# Substitutions in a nanobody against an excisionase family protein

The target is a DNA binding domain-containing protein of the excisionase family, from Flavobacteriaceae.

Target sequence: MEEKDLIRACIKAQAIYDANNTCLSVAECAKWLGVHNDTVLRRLQDSKIKGTLIGRVWSIPKIQFLDKIMKDWK

Starting nanobody, numbered sequentially along the chain: QVQLVESGGGLVQSGDSLRLSCTASGRPVSSYFMGWYRQAPGKRRELVADIDPDGDTTYADSVKGRFTISRDNTKDTVYLQMNSLKPEDTAVYYCNAFSQSTQEEYWGKGTQVTVSS

Here is the predicted structure of the unmutated complex.
């Protein structure tokens, strides 16, 4: 196993770990996806983004976007 | 990348039925939300019907009871069965595919449906 392959695997594992421990706000999610806040809200309403409404604030688990995280990683 | 190709549009009489098909290529779409949207001249594009990866459907109020969306994942194809067509249904119908996990969205070129009275 080459050293560069091990380093890549470790960096990849860290990205997954960070996503698993991160919940995004609507604004953070919109910025990260490159879409308007209203787009995130519509997708939450349509169940195309999964989130929990705690009081008046959405909490959006980042890990649900794992395929985007892995695609962007390249 | 996903390419969507619609078919089945045309000119029909009020009261007729028409079946639209949309076939995806490039990658499998079994985990995607698939949907039909329409746009009449001078109007905004509106949702007609949506089907999620689990097969749950949503319809616009104006088409409930008349239109049925379905999917065949073995063919990567979504269908819209349009019954009891009205002149108000005249529009370009667009296929949409949406991946929840990547948040990527794809559109077809559209197929014209014209309903004469």
């Amino acid at each position: 196993m080459e050293e560069k392959d091990l380093i890549r695997a470790c960096i990849k594992a860290q990205a997954i770990y960070d996503a698993n421990n991160t919940c995004l706000s609507v604004a953070e999610c919109a910025k990260w996806l490159g879409v308007h806040n209203d787009t995130v809200l519509r997708r939450l309403q349509d169940s195309k983004i999964k989130g929990t409404l705690i009081g008046r604030v959405w909490s959006i688990p980042k890990i649900q976007f794992l395929d985007k995280i892995m695609k962007d990683w390249k | 990348q996903v390419q969507l190709v619609e078919s089945g549009g045309g000119l029909v009489q009020s009261g007729d039925s028409l079946r639209l098909s949309c076939t995806a290529s490039g990658r499998p779409v079994s985990s995607y939300f698939m949907g039909w949207y329409r746009q009449a001249p001078g109007k905004r594009r509106e949702l007609v019907a949506d089907i999620d990866p689990d097969g749950d459907t949503t319809y616009a109020d104006s088409v409930k009871g008349r239109f049925t969306i379905s999917r065949d994942n073995t063919k990567d194809t979504v269908y819209l069965q349009m019954n009891s067509l009205k002149p108000e249904d005249t529009a370009v119908y667009y296929c949409n595919a949406f991946s929840q996990s990547t948040q990527e969205e794809y559109w077809g070129k559209g197929t014209q449906v014209t309903v004469s009275s």

All structures and changes in binding here come from computation, and none has been measured.

## Step 1: Gln103 to Phe

The starting nanobody is our first template, the design to beat. Its CDR3 residue Gln103 rests against the target's Leu33, Ile49 and Phe65, and hydrogen bonds to Arg43 and the Lys48 backbone. With Phe here, binding would probably be compromised.

The variant has no reliable modelled pose. Phe cannot make those hydrogen bonds, which may be the cost in this background. The template is unchanged.

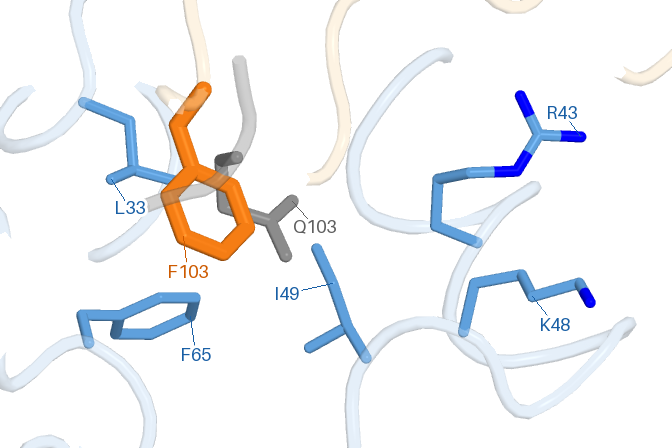
Gln103 to Phe, with the old side chain gray, the new one orange, and target Leu33, Arg43, Lys48, Ile49 and Phe65 blue. In every panel, a dashed line is a polar contact in that particular model; the text goes by what most predictions agree on, which may be fewer bonds.

## Step 2: Phe98 to Trp

Phe98, in CDR3, lies against the target's Arg43 and Lys48. For the Trp variant, we'd expect weaker binding than the template's.

Its placement is too uncertain to read contacts from. Arg and Lys have long carbon stems that a ring can lean on, and the larger indole may fit them poorly. Phe98 stays.

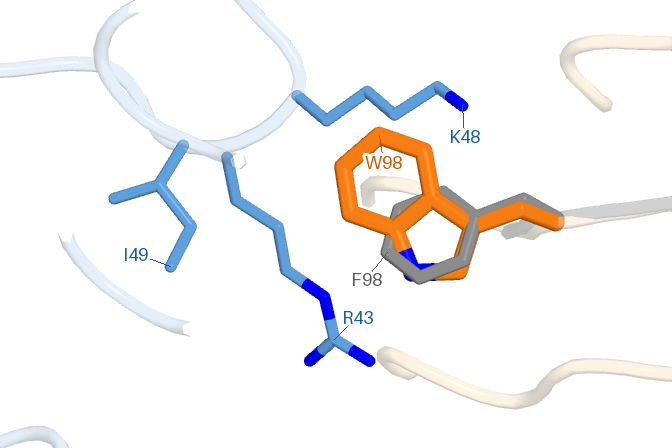
Phe98 to Trp, overlaid on the template's pose, with target Arg43, Lys48 and Ile49.

## Step 3: Arg27 to Gln

Arg27, in CDR1, puts a positive charge near the target's Lys71. When it becomes Gln, predicted affinity holds.

Gln27 makes no lasting contact, and the binder's Thr102 loses touch with target Lys68. Any repulsion relieved seems minor or offset, and the template keeps Arg27.

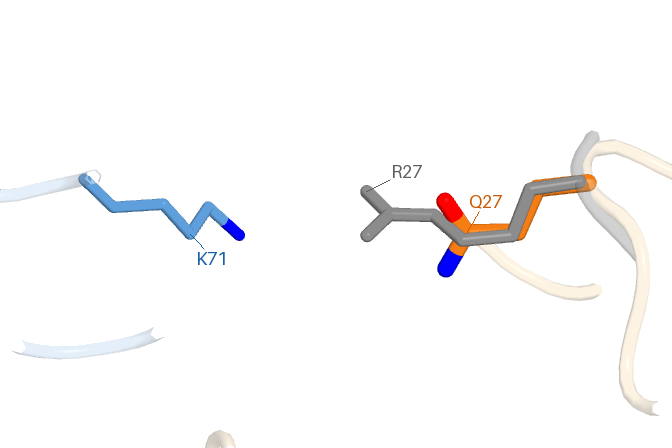
Arg27 to Gln, with target Lys71.

## Step 4: Phe98 to Tyr

This substitution adds a hydroxyl to the binder ring that leans on target Arg43 and Lys48. The prediction is that it makes the nanobody bind worse.

No dependable pose emerges. Since both Tyr and Trp fall short, the site may have little tolerance for extra bulk or polarity. Phe98 is retained.

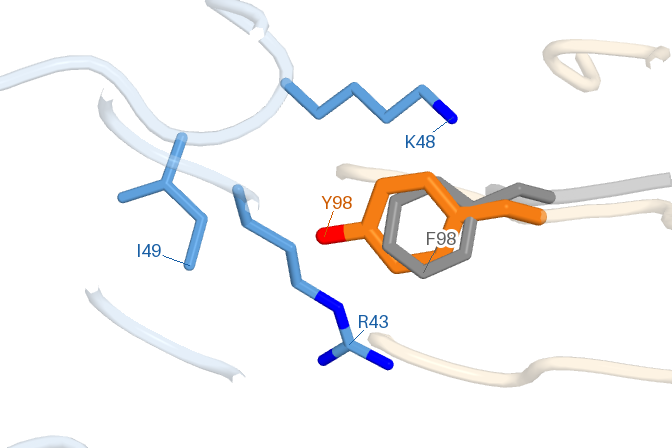
Phe98 to Tyr, with target Arg43, Lys48 and Ile49.

## Step 5: Ser101 to Ile

Ser101, in CDR3, sits against the target's Asp67 and hydrogen bonds to it. If it were Ile, binding would probably suffer.

The modelled complex is uncertain, but a branched hydrocarbon is plausibly a poor replacement for a small hydroxyl beside a carboxylate. Ser101 stays.

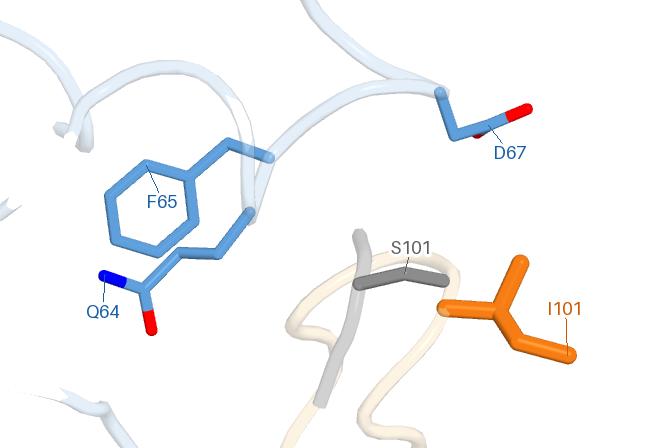
Ser101 to Ile, with target Gln64, Phe65 and Asp67.

## Step 6: Asp50 to Glu

Asp50, in CDR2, only grazes the target's Lys48. For the Glu variant, we'd expect stronger binding than the template's.

Glu50 forms a salt bridge with Lys48. The charge is the same, so the gain probably comes from reach, with the extra methylene bringing the carboxylate within pairing distance. This variant becomes the template.

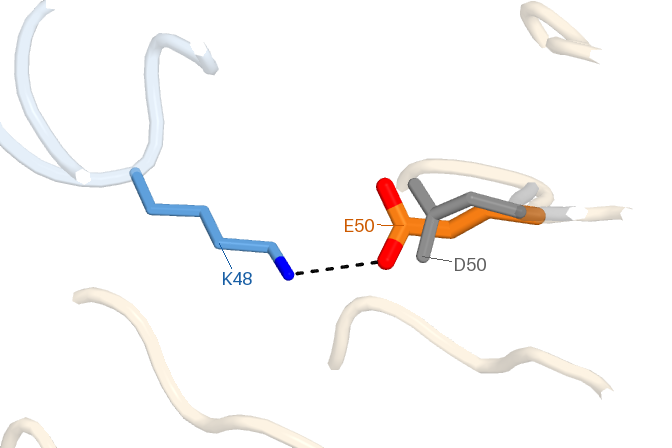
Asp50 to Glu, with target Lys48.

## Step 7: Gln100 to Phe

Gln100, in CDR3, lies along the target's Lys48. As a result of the switch to Phe, predicted affinity drops sharply.

The variant cannot be placed with confidence. A rigid ring may not fit where a slender, flexible amide does. The substitution is dropped.

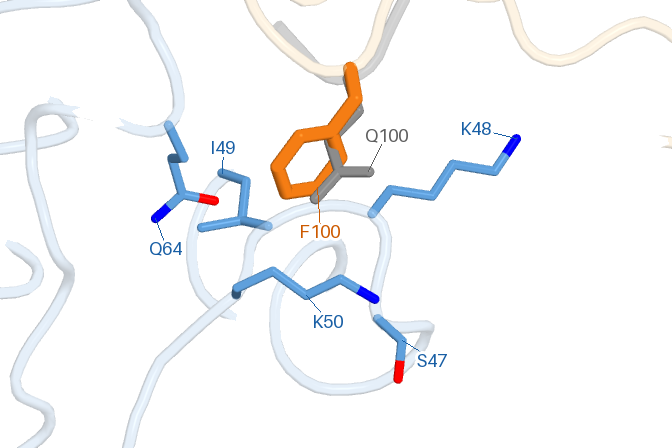
Gln100 to Phe, with target Ser47, Lys48, Ile49, Lys50 and Gln64.

## Step 8: Gln100 to Trp

The same binder glutamine, next to target Lys48, now becomes Trp. This is predicted to make the nanobody bind far worse.

Again there is no trustworthy pose. Trp can donate a hydrogen bond and still fares badly, which suggests that aromatic bulk is the shared problem. Gln100 remains.

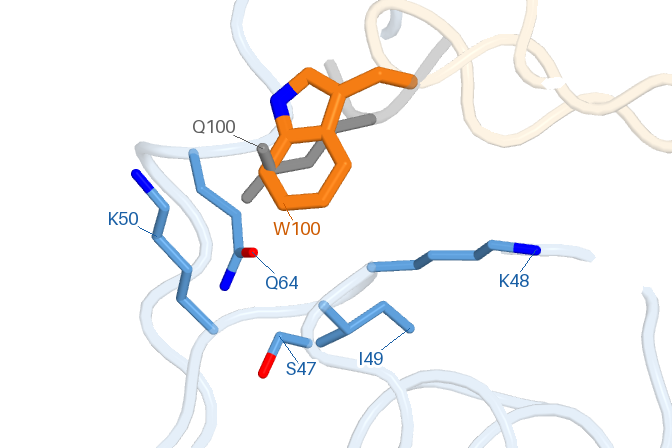
Gln100 to Trp, with target Ser47, Lys48, Ile49, Lys50 and Gln64.

## Step 9: Phe33 to Val

Phe33, in CDR1, presses against the target's Lys48. If it were Val, binding would probably be impaired.

Val33 scarcely reaches the lysine. Being hydrophobic is apparently not enough, and the position likely needs the ring's length and broad face. Phe33 stays.

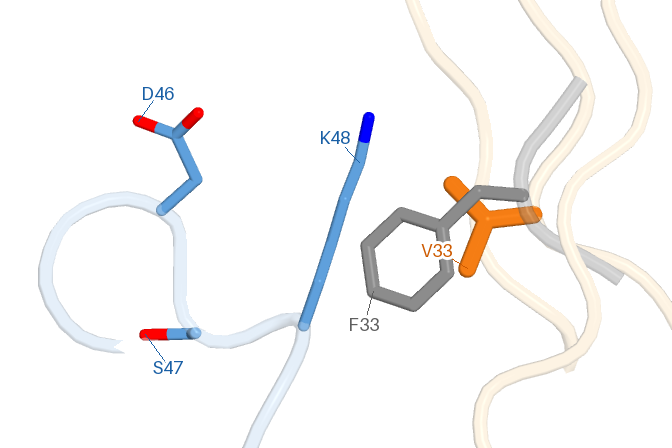
Phe33 to Val, with target Asp46, Ser47 and Lys48.

## Step 10: Arg27 to Glu

This reverses the charge of the binder's Arg27, near target Lys71. For this variant, we'd expect binding on par with the template's.

Glu27 only brushes Lys71, without a salt bridge. Positive, neutral and negative residues fare alike, so the position is probably peripheral. The template is unchanged.

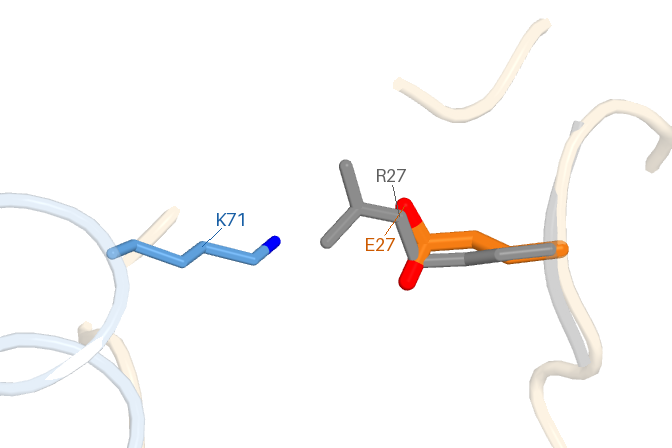
Arg27 to Glu, with target Lys71.

## Step 11: Gln103 to Phe, alongside Glu50

In the current template, Gln103 still touches target Leu33, Ile49 and Phe65 and hydrogen bonds to Arg43 and the Lys48 backbone. With Phe in its place, predicted affinity increases.

The ring keeps Leu33, Ile49 and Phe65 as neighbours and also nestles against Val35, Thr39, Val40 and Arg43, a largely nonpolar pocket that suits an aromatic group. The binder's Phe98 and Gln100 gain contact with target Ile49, and its Ser101 gains a backbone-to-backbone hydrogen bond with Asp67.

Only Glu50 distinguishes this variant from the one that loses in step 1. Perhaps its salt bridge anchors the nanobody well enough to make the glutamine's hydrogen bonds dispensable. Phe103 joins the template.

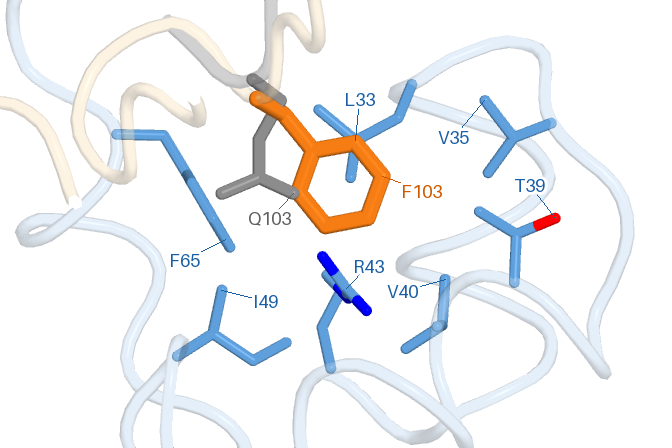
Gln103 to Phe, with target Leu33, Val35, Thr39, Val40, Arg43, Ile49 and Phe65.

## Step 12: Phe33 to Asp

Here an acid replaces the CDR1 ring that rests on target Lys48. By prediction, this makes the nanobody bind much worse.

Asp33 stays against Lys48 and forms salt bridges with it and Arg43, but the pose shifts. The binder's Glu50 gains a bridge to Arg43 while approaching the target's like-charged Asp46. In CDR3, Phe98 loses target Lys48 and Ile49, and Gln100 trades Ile49 for Lys48. The new charge pairs apparently cannot repay the lost packing, so Phe33 stays.

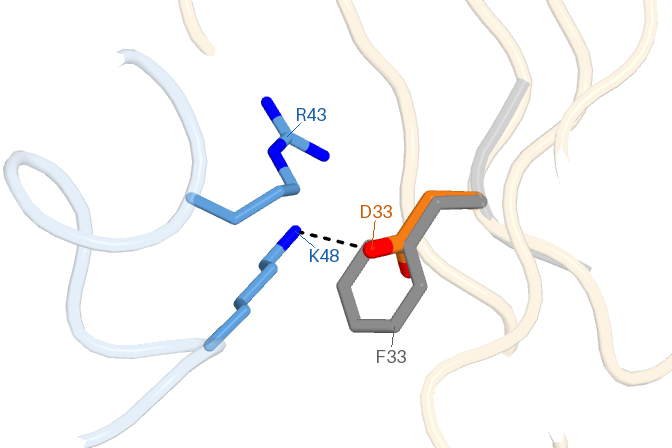
Phe33 to Asp, with the old binder overlaid on the new pose beside target Arg43 and Lys48.

## Step 13: Ser101 to Thr

The binder's Ser101 touches and hydrogen bonds to target Asp67, and its backbone now bonds to the backbones of Asp67 and Lys68. If it were Thr, binding would probably be severely compromised.

No convincing pose is found. Thr keeps a hydroxyl, so the likely trouble is its added methyl crowding this close approach between the chains. Ser101 is kept.

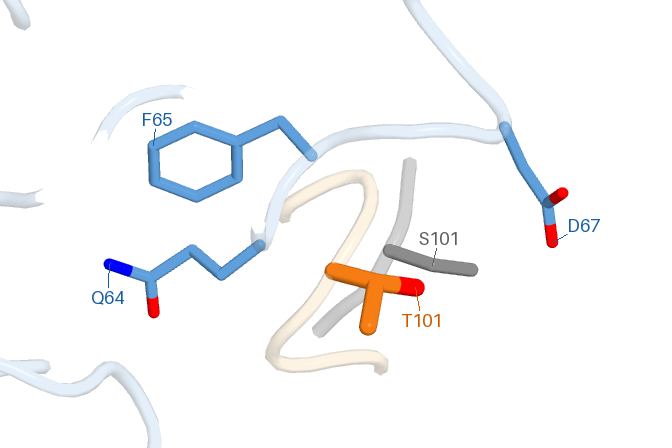
Ser101 to Thr, overlaid on the template's pose, with target Gln64, Phe65 and Asp67.

## Step 14: Thr102 to Leu

Thr102, in CDR3, rests on the target's Asp67. For the Leu variant, we'd expect tighter binding than the template's.

Leu102 touches the same residue, and the binder's Arg27 is no longer close to target Lys71. These contacts don't readily explain the gain, especially as replacing Arg27 makes little difference. Leu102 enters the template.

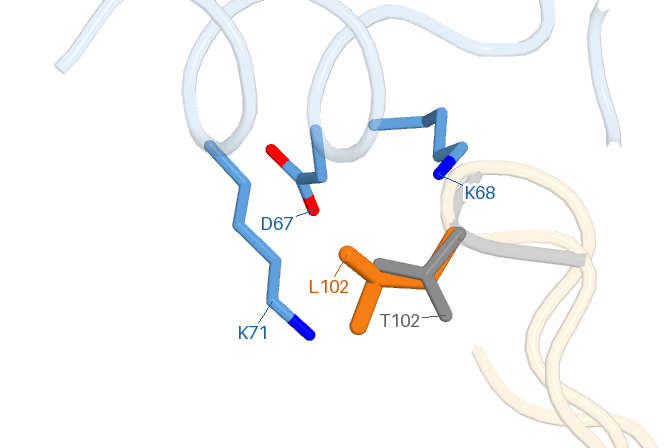
Thr102 to Leu, with target Asp67, Lys68 and Lys71.

## Step 15: Ser101 to His

The binder's Ser101 retains its backbone bonds to target Asp67 and Lys68, plus its side-chain bond to Asp67. On changing it to His, predicted affinity falls steeply.

His101 preserves the backbone bonds and still touches Asp67, but the side-chain hydrogen bond is gone. Together with Ile and Thr, this suggests a need for both a hydroxyl and minimal bulk. Ser101 stays.

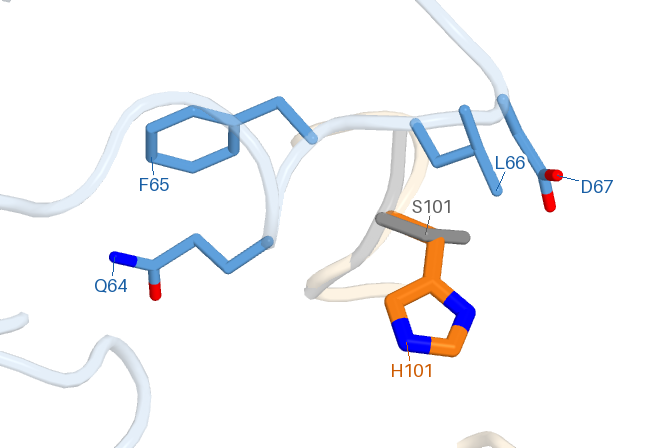
Ser101 to His, with target Gln64, Phe65, Leu66 and Asp67.

## Step 16: Glu105 to Gln

Glu105, in CDR3, forms a salt bridge with the target's Arg43. Substituting Gln is predicted to make the nanobody bind far worse.

Gln105 finds no stable partner. The binder's Phe98 also loses target Ile49, and its Phe103 loses Val40. Gln is nearly the same shape as Glu, so the charge probably matters, both for the bridge and for seating the loop. Glu105 is retained.

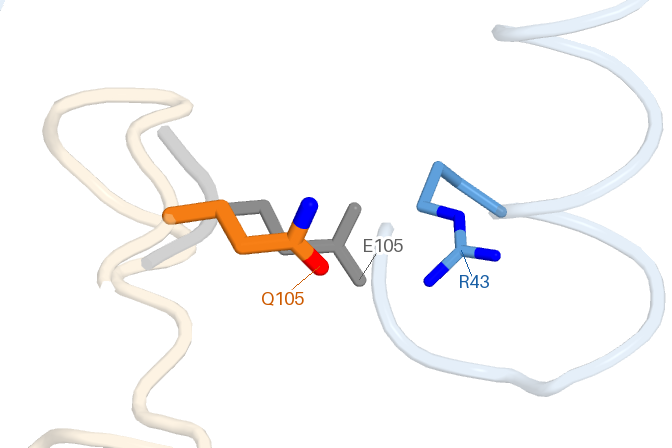
Glu105 to Gln, with target Arg43.

## The final design

The best design carries Asp50 to Glu, Thr102 to Leu and Gln103 to Phe. It is predicted to bind far better than the starting nanobody, with moderate confidence in the modelled interface.

Final sequence: QVQLVESGGGLVQSGDSLRLSCTASGRPVSSYFMGWYRQAPGKRRELVAEIDPDGDTTYADSVKGRFTISRDNTKDTVYLQMNSLKPEDTAVYYCNAFSQSLFEEYWGKGTQVTVSS

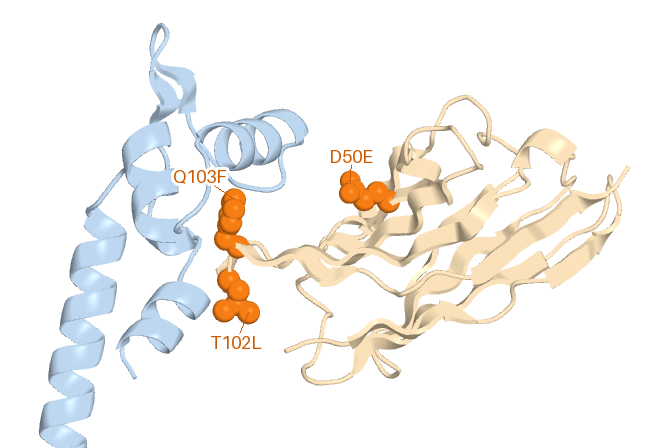
The final complex, with the target pale blue, the binder pale orange and the substituted side chains as orange spheres.

## What this target wants from a binder

The predictions favor surrounding the target's Arg43 and Lys48 with both rings and acids. On the binder, that means Phe33 against Lys48, Phe98 against both and Ile49, Glu50 reaching Lys48, and Glu105 pairing with Arg43. With Glu50 present, they also favor Phe103 in the pocket around target Leu33, Val40, Ile49 and Phe65.

Along the target's stretch from Gln64 to Lys71, the favored binder has Gln100 hydrogen bonding to Gln64, a small Ser101 bonding to Asp67, and Leu102 beside it. Its Glu104 pairs with Lys71, though no substitution tests that bridge.

The predictions argue against aromatics at binder position 100, larger residues at 98 or 101, giving up the ring at 33 even for salt bridges, and neutralizing Glu105. The charge at position 27 appears to matter little.